# Fitting a minibinder to ribosomal protein bL21

The surface covered by the binder was a stretch of strands and loops on large ribosomal subunit protein bL21 from Corynebacterium aurimucosum. Hydrophobic side chains lay along the strands, flanked by polar groups and exposed backbone. A 77-residue minibinder laid two helices across this patch.

Target sequence: MYAIVKTGGKQYKVAEGDLVKVEKIEGEPGSSVALTPVLLVDGATVKSKAADLEKVSVSAEIVEQGKGPKIDILKYKNKTGYKRRLGHRQPVTTLKITGIK

Starting binder: GPFFEIKKEPSKEKQELLRKRLRNMAEMHDVIIKYKFDGNIRVEVEGAPSEEDAYEVLDLAMILVAFELDIPYEPDQ

The predicted pose of the binder on its target:
Amino acid sequence: MYAIVKTGGKQYKVAEGDLVKVEKIEGEPGSSVALTPVLLVDGATVKSKAADLEKVSVSAEIVEQGKGPKIDILKYKNKTGYKRRLGHRQPVTTLKITGIK
Amino acid sequence: GPFFEIKKEPSKEKQELLRKRLRNMAEMHDVIIKYKFDGNIRVEVEGAPSEEDAYEVLDLAMILVAFELDIPYEPDQ
Repeated sequence: MYAIVKTGGKQYKVAEGDLVKVEKIEGEPGSSVALTPVLLVDGATVKSKAADLEKVSVSAEIVEQGKGPKIDILKYKNKTGYKRRLGHRQPVTTLKITGIK
Repeated sequence: GPFFEIKKEPSKEKQELLRKRLRNMAEMHDVIIKYKFDGNIRVEVEGAPSEEDAYEVLDLAMILVAFELDIPYEPDQ
């Protein structure tokens, strides 16, 4: 069984016990958060209507506040103006999915 | 009606699972979902009360297929 959750404008596939890196959510490690389900998938069964999903609870615990992968800065000589930022990393929150009910 | 196509051939086991899930979604939303697994995945929604409702169901179907098959999902077209 897994759920698709939406947070920070992005969607993530989560199952109980997973560690998932998402866009930053405010809170300290050890805090509990609820995630908004878009779909619940259990074998052949799908819940996708909003009314049914309101009964679904996706719970997670914040494990770590950190930074995502580095985004490189590209420099071009006399070519297209593409540039990448060296060393920039977006804030991310690592969650442990504690339950989908 | 509105449709999407993905160039992906899932295993026969995944195809059957997706068929069951798409049928379940069609019943839940009271629409017709047509699907074909033939080297491509094609999914089409018919019978929705409005075009907006049809696109909403199609988007849910795309999420369902993409995340099951670990295909990068981009919500904007």

Every structure here was computed, as was every verdict on whether binding rose, fell or held steady; nothing was measured. Each variant was built on the best design so far, the incumbent, and compared with it. Substitutions always refer to the binder.

## 1. N24S, D70G, I71V and Y73P

In the first helix, N24 hydrogen-bonded to the backbone of target V46. Among the loop residues, D70 grazed target K13, I71 had no lasting contact, and Y73 rested on target Q11.

The variant underperformed the starting design in silico. S24 kept the bond and added contact with target T45, but P73 only brushed Q11. Binder L64 lost target V46, and binder F67 lost its backbone bond to target K13. The loop changes may have unsettled the neighboring helix, though no single substitution could be blamed.

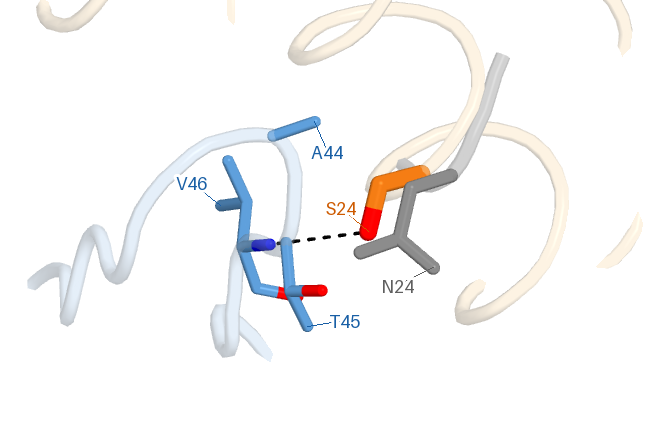
N24S is shown by target A44, T45 and V46, with the old side chain gray, the new one orange and target residues blue. Here and below, any dashes link polar atoms that lie close in one sampled model; the text goes by what most predictions agree on, which may be fewer bonds.

## 2. L60Y and L64V

Both leucines belonged to the second helix. L60 lightly touched target V38, L39 and S48, while L64 packed against target V46.

This pair scored far below the incumbent, and no reliable pose emerged. Tyrosine may have been too bulky for the hydrophobic patch, or valine too short to reach it.

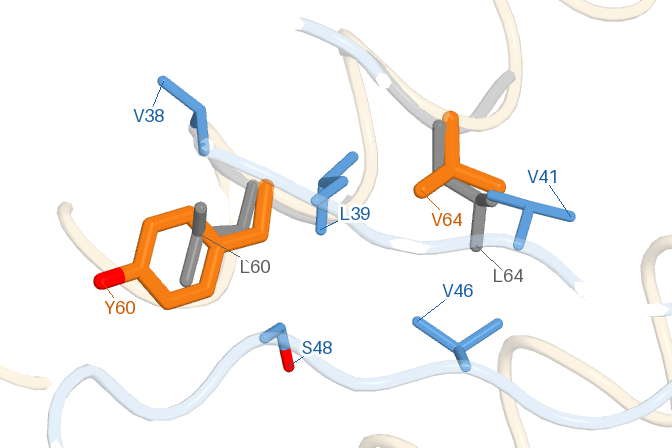
L60Y and L64V are overlaid on the earlier pose near target V38, L39, V41, V46 and S48.

## 3. L60Y and Y73T

Here the change at L60, on the fringe of target L39, was paired with replacement of the loop tyrosine that leaned on target Q11.

Again the variant fell far below the incumbent, with its placement uncertain. The shared L60Y was a natural suspect, but threonine also removed a broad ring from the interface edge.

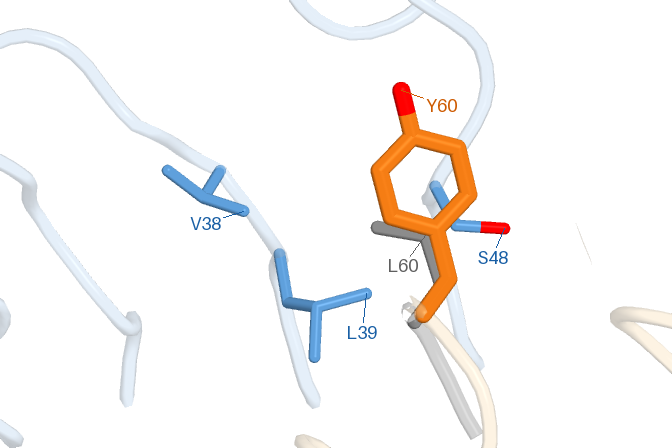
L60Y is laid onto the earlier pose beside target V38, L39 and S48.

## 4. N24F, L64W, F67W and E68W

N24 and L64 both met target V46, and E68 hydrogen-bonded to target Y2. F67 lay across target I4, Q11, Y12 and K13, with a backbone bond to the last.

In silico, the variant underperformed by a wide margin and could not be placed with confidence. So many large rings probably crowded the interface while removing useful polar groups.

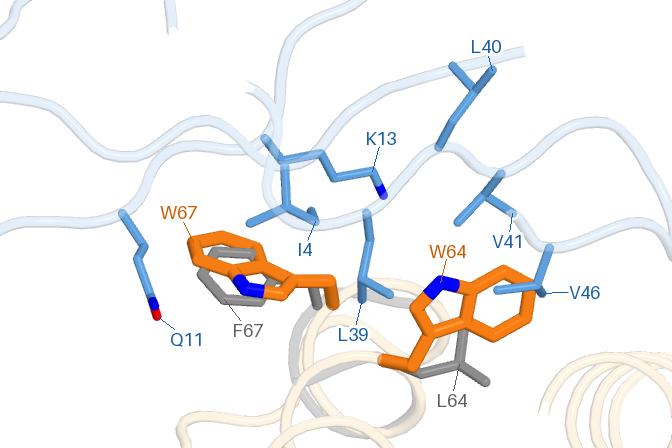
F67W and L64W appear on the earlier pose with target I4, Q11, K13, L39, V41 and V46.

## 5. H29W, I63W, F67H and Y73S

H29 packed against target S48 and K49 and hydrogen-bonded to the serine. I63 covered target I4 and L39, F67 also reached I4, and Y73 met target Q11.

The result scored far below the incumbent, without a trustworthy pose. A bulkier residue at 63 and a more polar one at 67 plausibly spoiled the hydrophobic fit around target I4, although the other substitutions could also have mattered.

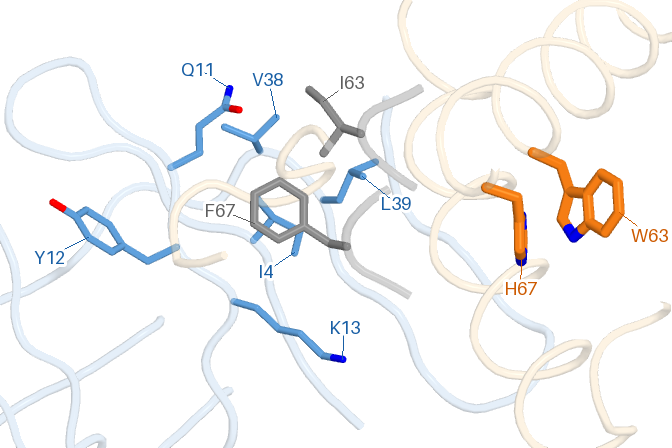
F67H and I63W are superimposed on the earlier pose near target I4, Q11, Y12, K13 and L39.

## 6. K20N and E68K

K20, in the first helix, lay against target A44. E68, in the second, formed the hydrogen bond to target Y2.

Together these substitutions underperformed heavily in silico, leaving the binding mode unresolved. Lysine cannot accept a hydrogen bond as glutamate does, and it would bring positive charge near target K13. Asparagine may also have been too short to cover A44.

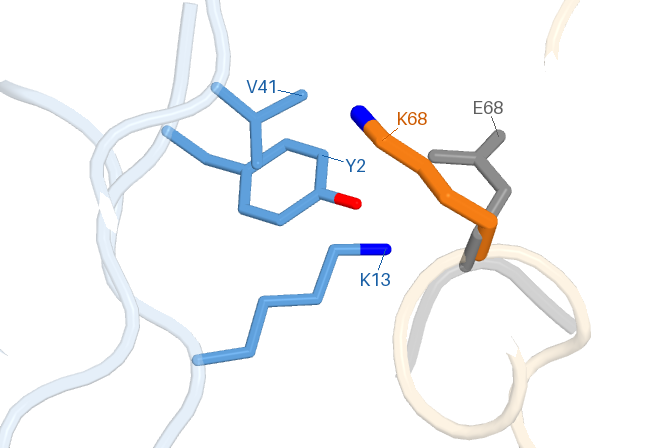
E68K is shown on the earlier pose with target Y2, K13 and V41.

## 7. L17Q and R21S

L17 skimmed the target loop at G43 and A44. A helical turn away, R21 packed against target V41, A44 and V46 and hydrogen-bonded to target Y2 and the G43 backbone.

The variant scored below the incumbent. Q17 bonded to the target backbone at G43, and S21 did so at A44, but the arginine's packing and its bond to Y2 were gone. The new bonds apparently did not make up for losing a long side chain.

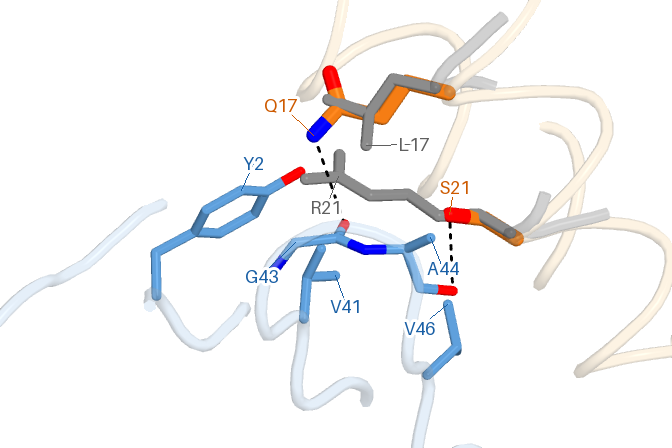
R21S and L17Q are shown with target Y2, V41, G43, A44 and V46.

## 8. H29V and E68P

These substitutions replaced polar contacts in both helices: H29 with target S48, and E68 with target Y2.

The variant landed far below the incumbent, and no dependable pose was found. Neither new side chain could hydrogen-bond, and proline may also have distorted the second helix.

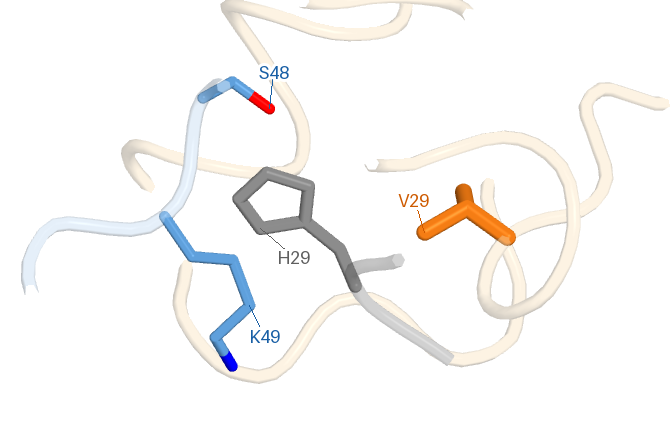
H29V is overlaid on the earlier pose beside target S48 and K49.

## 9. K7P and D76S

K7 and D76 sat in loops near opposite ends of the binder. Neither held a steady contact with the target.

This variant outperformed the starting design in silico and became the incumbent. The new residues also stayed off the target, but the backbone of binder Q77 gained a hydrogen bond to target K6. Perhaps serine let the tail settle differently, or proline stiffened its loop; the pair was not separated.

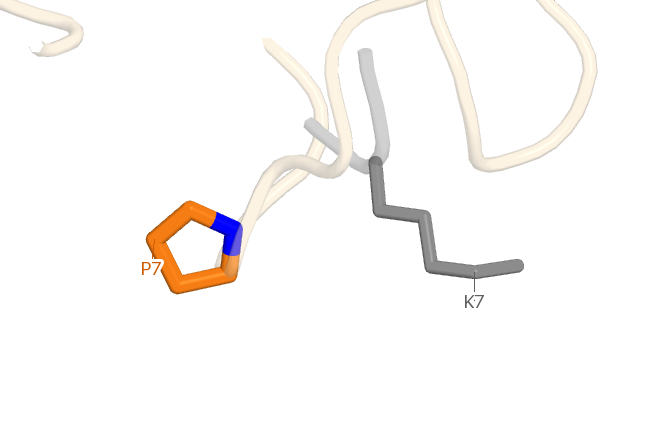
K7P is shown with the old binder laid onto the new pose and no target residue close enough to draw.

## 10. L17A and M25F

In the new incumbent, L17 packed against target A44. M25, further along the first helix, only grazed target L39, V46 and S48.

The pair scored far below the incumbent. F25 settled on target S48 and binder M28 gained a backbone bond to target K49, but A17 made no stable contact and binder L60 lost its packing on target L39. The ring may have displaced the helices just as alanine gave up the hold on the target loop.

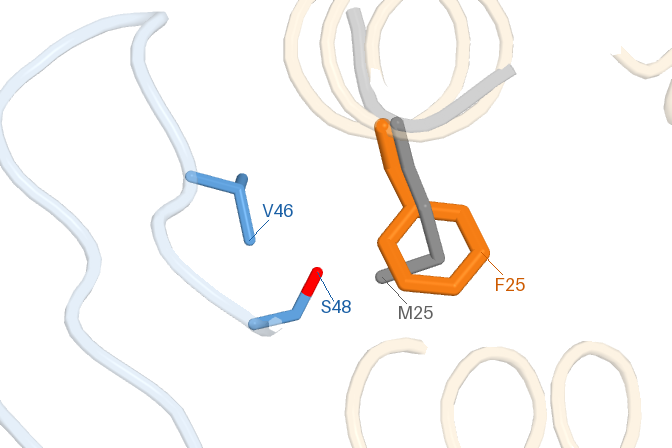
M25F is shown near target V46 and S48, with the old binder laid onto the new pose.

## 11. N24L, I63W, F67H and Q77D

N24 bonded to the backbone of target V46, and the backbone of Q77 to target K6. I63 and F67 flanked target I4.

A large drop followed: the variant underperformed in silico and had no credible pose. I63W and F67H had also appeared together in variant 5, again suggesting a poor fit around I4. Leucine, moreover, could not supply the side-chain hydrogen bond at 24.

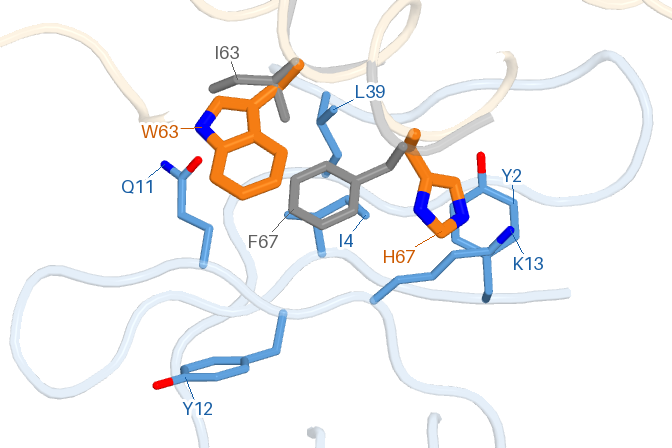
F67H and I63W are placed on the earlier pose among target Y2, I4, Q11, Y12, K13 and L39.

## 12. L17F, L60Y, F67M and Q77M

L17 rested on target A44 and L60 on target L39. F67 spanned target I4 and Q11 through K13, while Q77 reached target K6.

This combination scored far below the incumbent, and its position on the target remained in doubt. Flexible methionine may have been a poor stand-in for a flat ring, but the recurring L60Y offered another explanation.

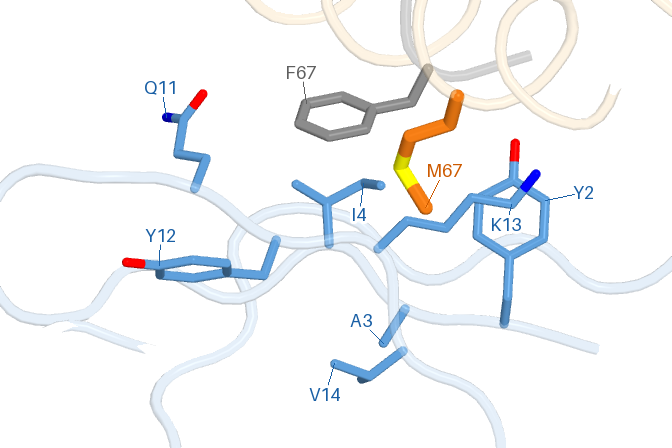
F67M is laid onto the earlier pose near target Y2, I4, Q11, Y12 and K13.

## 13. M28F and H29R

These first-helix neighbors faced a polar target segment. M28 lay along its K47, S48 and K49, and H29 met S48 and K49, hydrogen-bonding to the serine.

In silico, the variant underperformed the incumbent. R29 bonded to the backbone of target S48 and still packed on K49, but F28 only brushed target V46 and K49. Binder L64 and Q77 lost their contacts as well, suggesting that the larger side chains shifted the whole binder.

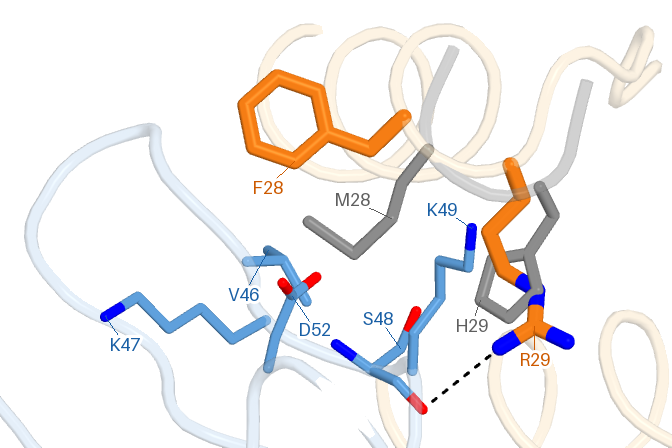
M28F and H29R are shown with target V46, K47, S48, K49 and D52.

## 14. M28Y and L60Y

Tyrosine replaced both M28, which lay along target K47 to K49, and L60, which packed on target L39.

The variant scored far below the incumbent and yielded no convincing pose. Every variant carrying L60Y had now done so, which pointed to limited room near L39, although that substitution was never tested alone.

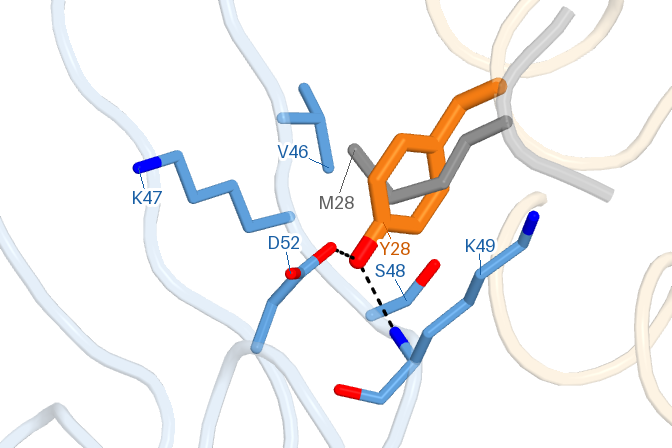
M28Y is shown beside target V46, K47, S48, K49 and D52.

## 15. N24S and M28S

Serine replaced N24, with its bond to the target V46 backbone, and M28, with its packing along target K47 to K49.

The pair outperformed the incumbent in silico and was carried forward. S24 preserved the bond and touched target T45, while S28 only grazed target K49 and D52. Binder M25 now packed on target V46, and binder L64 moved from V46 to target L39. Smaller side chains may have let the helix sit more comfortably. In hindsight, N24S was probably not the trouble in variant 1.

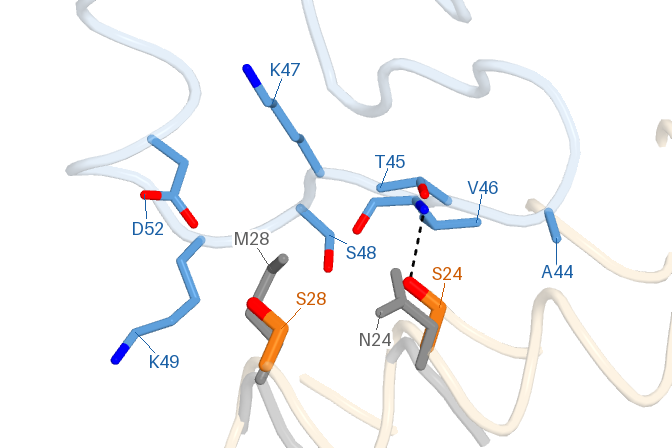
M28S and N24S are shown along target A44 through K49 and D52.

## 16. K14M and R21Q

K14, in the first helix, had no persistent target contact. R21 packed on target V41, A44 and V46 and bonded to the G43 backbone.

The variant scored about level with the incumbent, which stayed in place. M14 remained off the target. Q21 lost V41 but kept the other contacts, so glutamine seemed long enough to do most of the arginine's work. Elsewhere, packing contacts were traded with no evident net benefit.

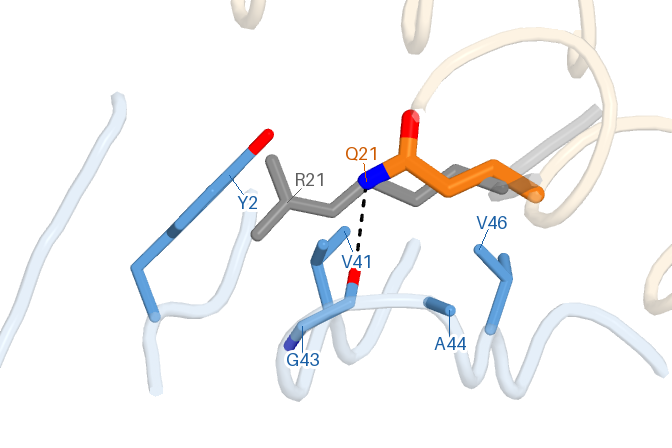
R21Q is shown with target Y2, V41, G43, A44 and V46.

## 17. P10A, R21Q, M62R and A66S

Of these residues, only R21 steadily engaged the target, at V41, G43, A44 and V46. P10 lay in a loop, and M62 and A66 in the second helix.

This variant scored above the incumbent and replaced it. Q21 behaved as before, and the other new residues stayed clear of the target. Binder L17 regained target A44, L64 returned to target V46, and F67 recovered its backbone bond to target K13, while S24 and M25 lost packing. Because R21Q had appeared in a neutral variant, the other substitutions may have helped indirectly, but the contacts did not explain the gain.

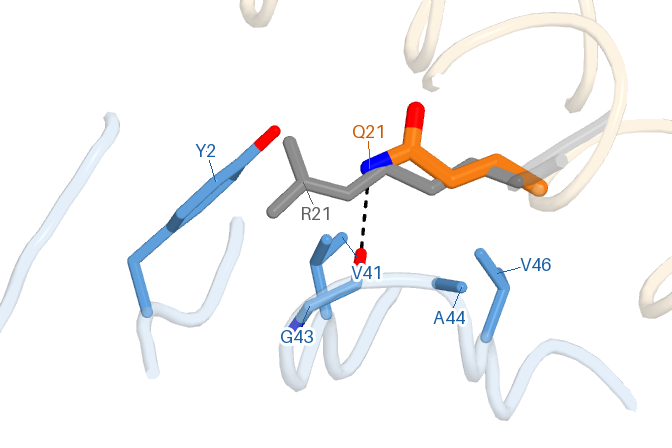
R21Q is drawn in this variant beside target Y2, V41, G43, A44 and V46.

## What the target wanted

The best design was variant 17, which combined K7P, P10A, R21Q, N24S, M28S, M62R, A66S and D76S. It far outperformed the starting design in silico, and its interface was predicted with confidence.

Final binder: GPFFEIPKEASKEKQELLRKQLRSMAESHDVIIKYKFDGNIRVEVEGAPSEEDAYEVLDLARILVSFELDIPYEPSQ

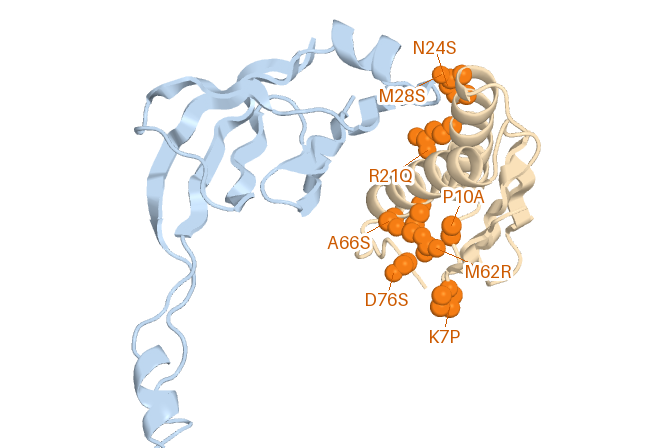
The final complex is shown with the target pale blue, the binder pale orange and side chains that differ from the start as orange spheres.

The predictions favored a hydrophobic second helix, with aliphatic L60, I63 and L64 over target I4, L39 and V46, and the F67 ring across target I4, Q11 and K13. Around that core, binder E68 hydrogen-bonded to target Y2, D70 formed a salt bridge with target K13, and Y73 rested on target Q11.

In the first helix, they favored L17 and K20 covering target A44, and a long polar residue at 21, glutamine or arginine, reaching the target G43 backbone. A small hydrogen-bonding residue suited 24, opposite the target V46 backbone, with another small residue at 28 and histidine at 29 against target S48 and K49.

They disfavored added aromatic bulk, especially at binder positions 28, 60 and 63, along with replacing F67 or E68 and cutting back 17 or 21. Since substitutions always came in groups, these were computed preferences of combinations, and each position's share remained an inference.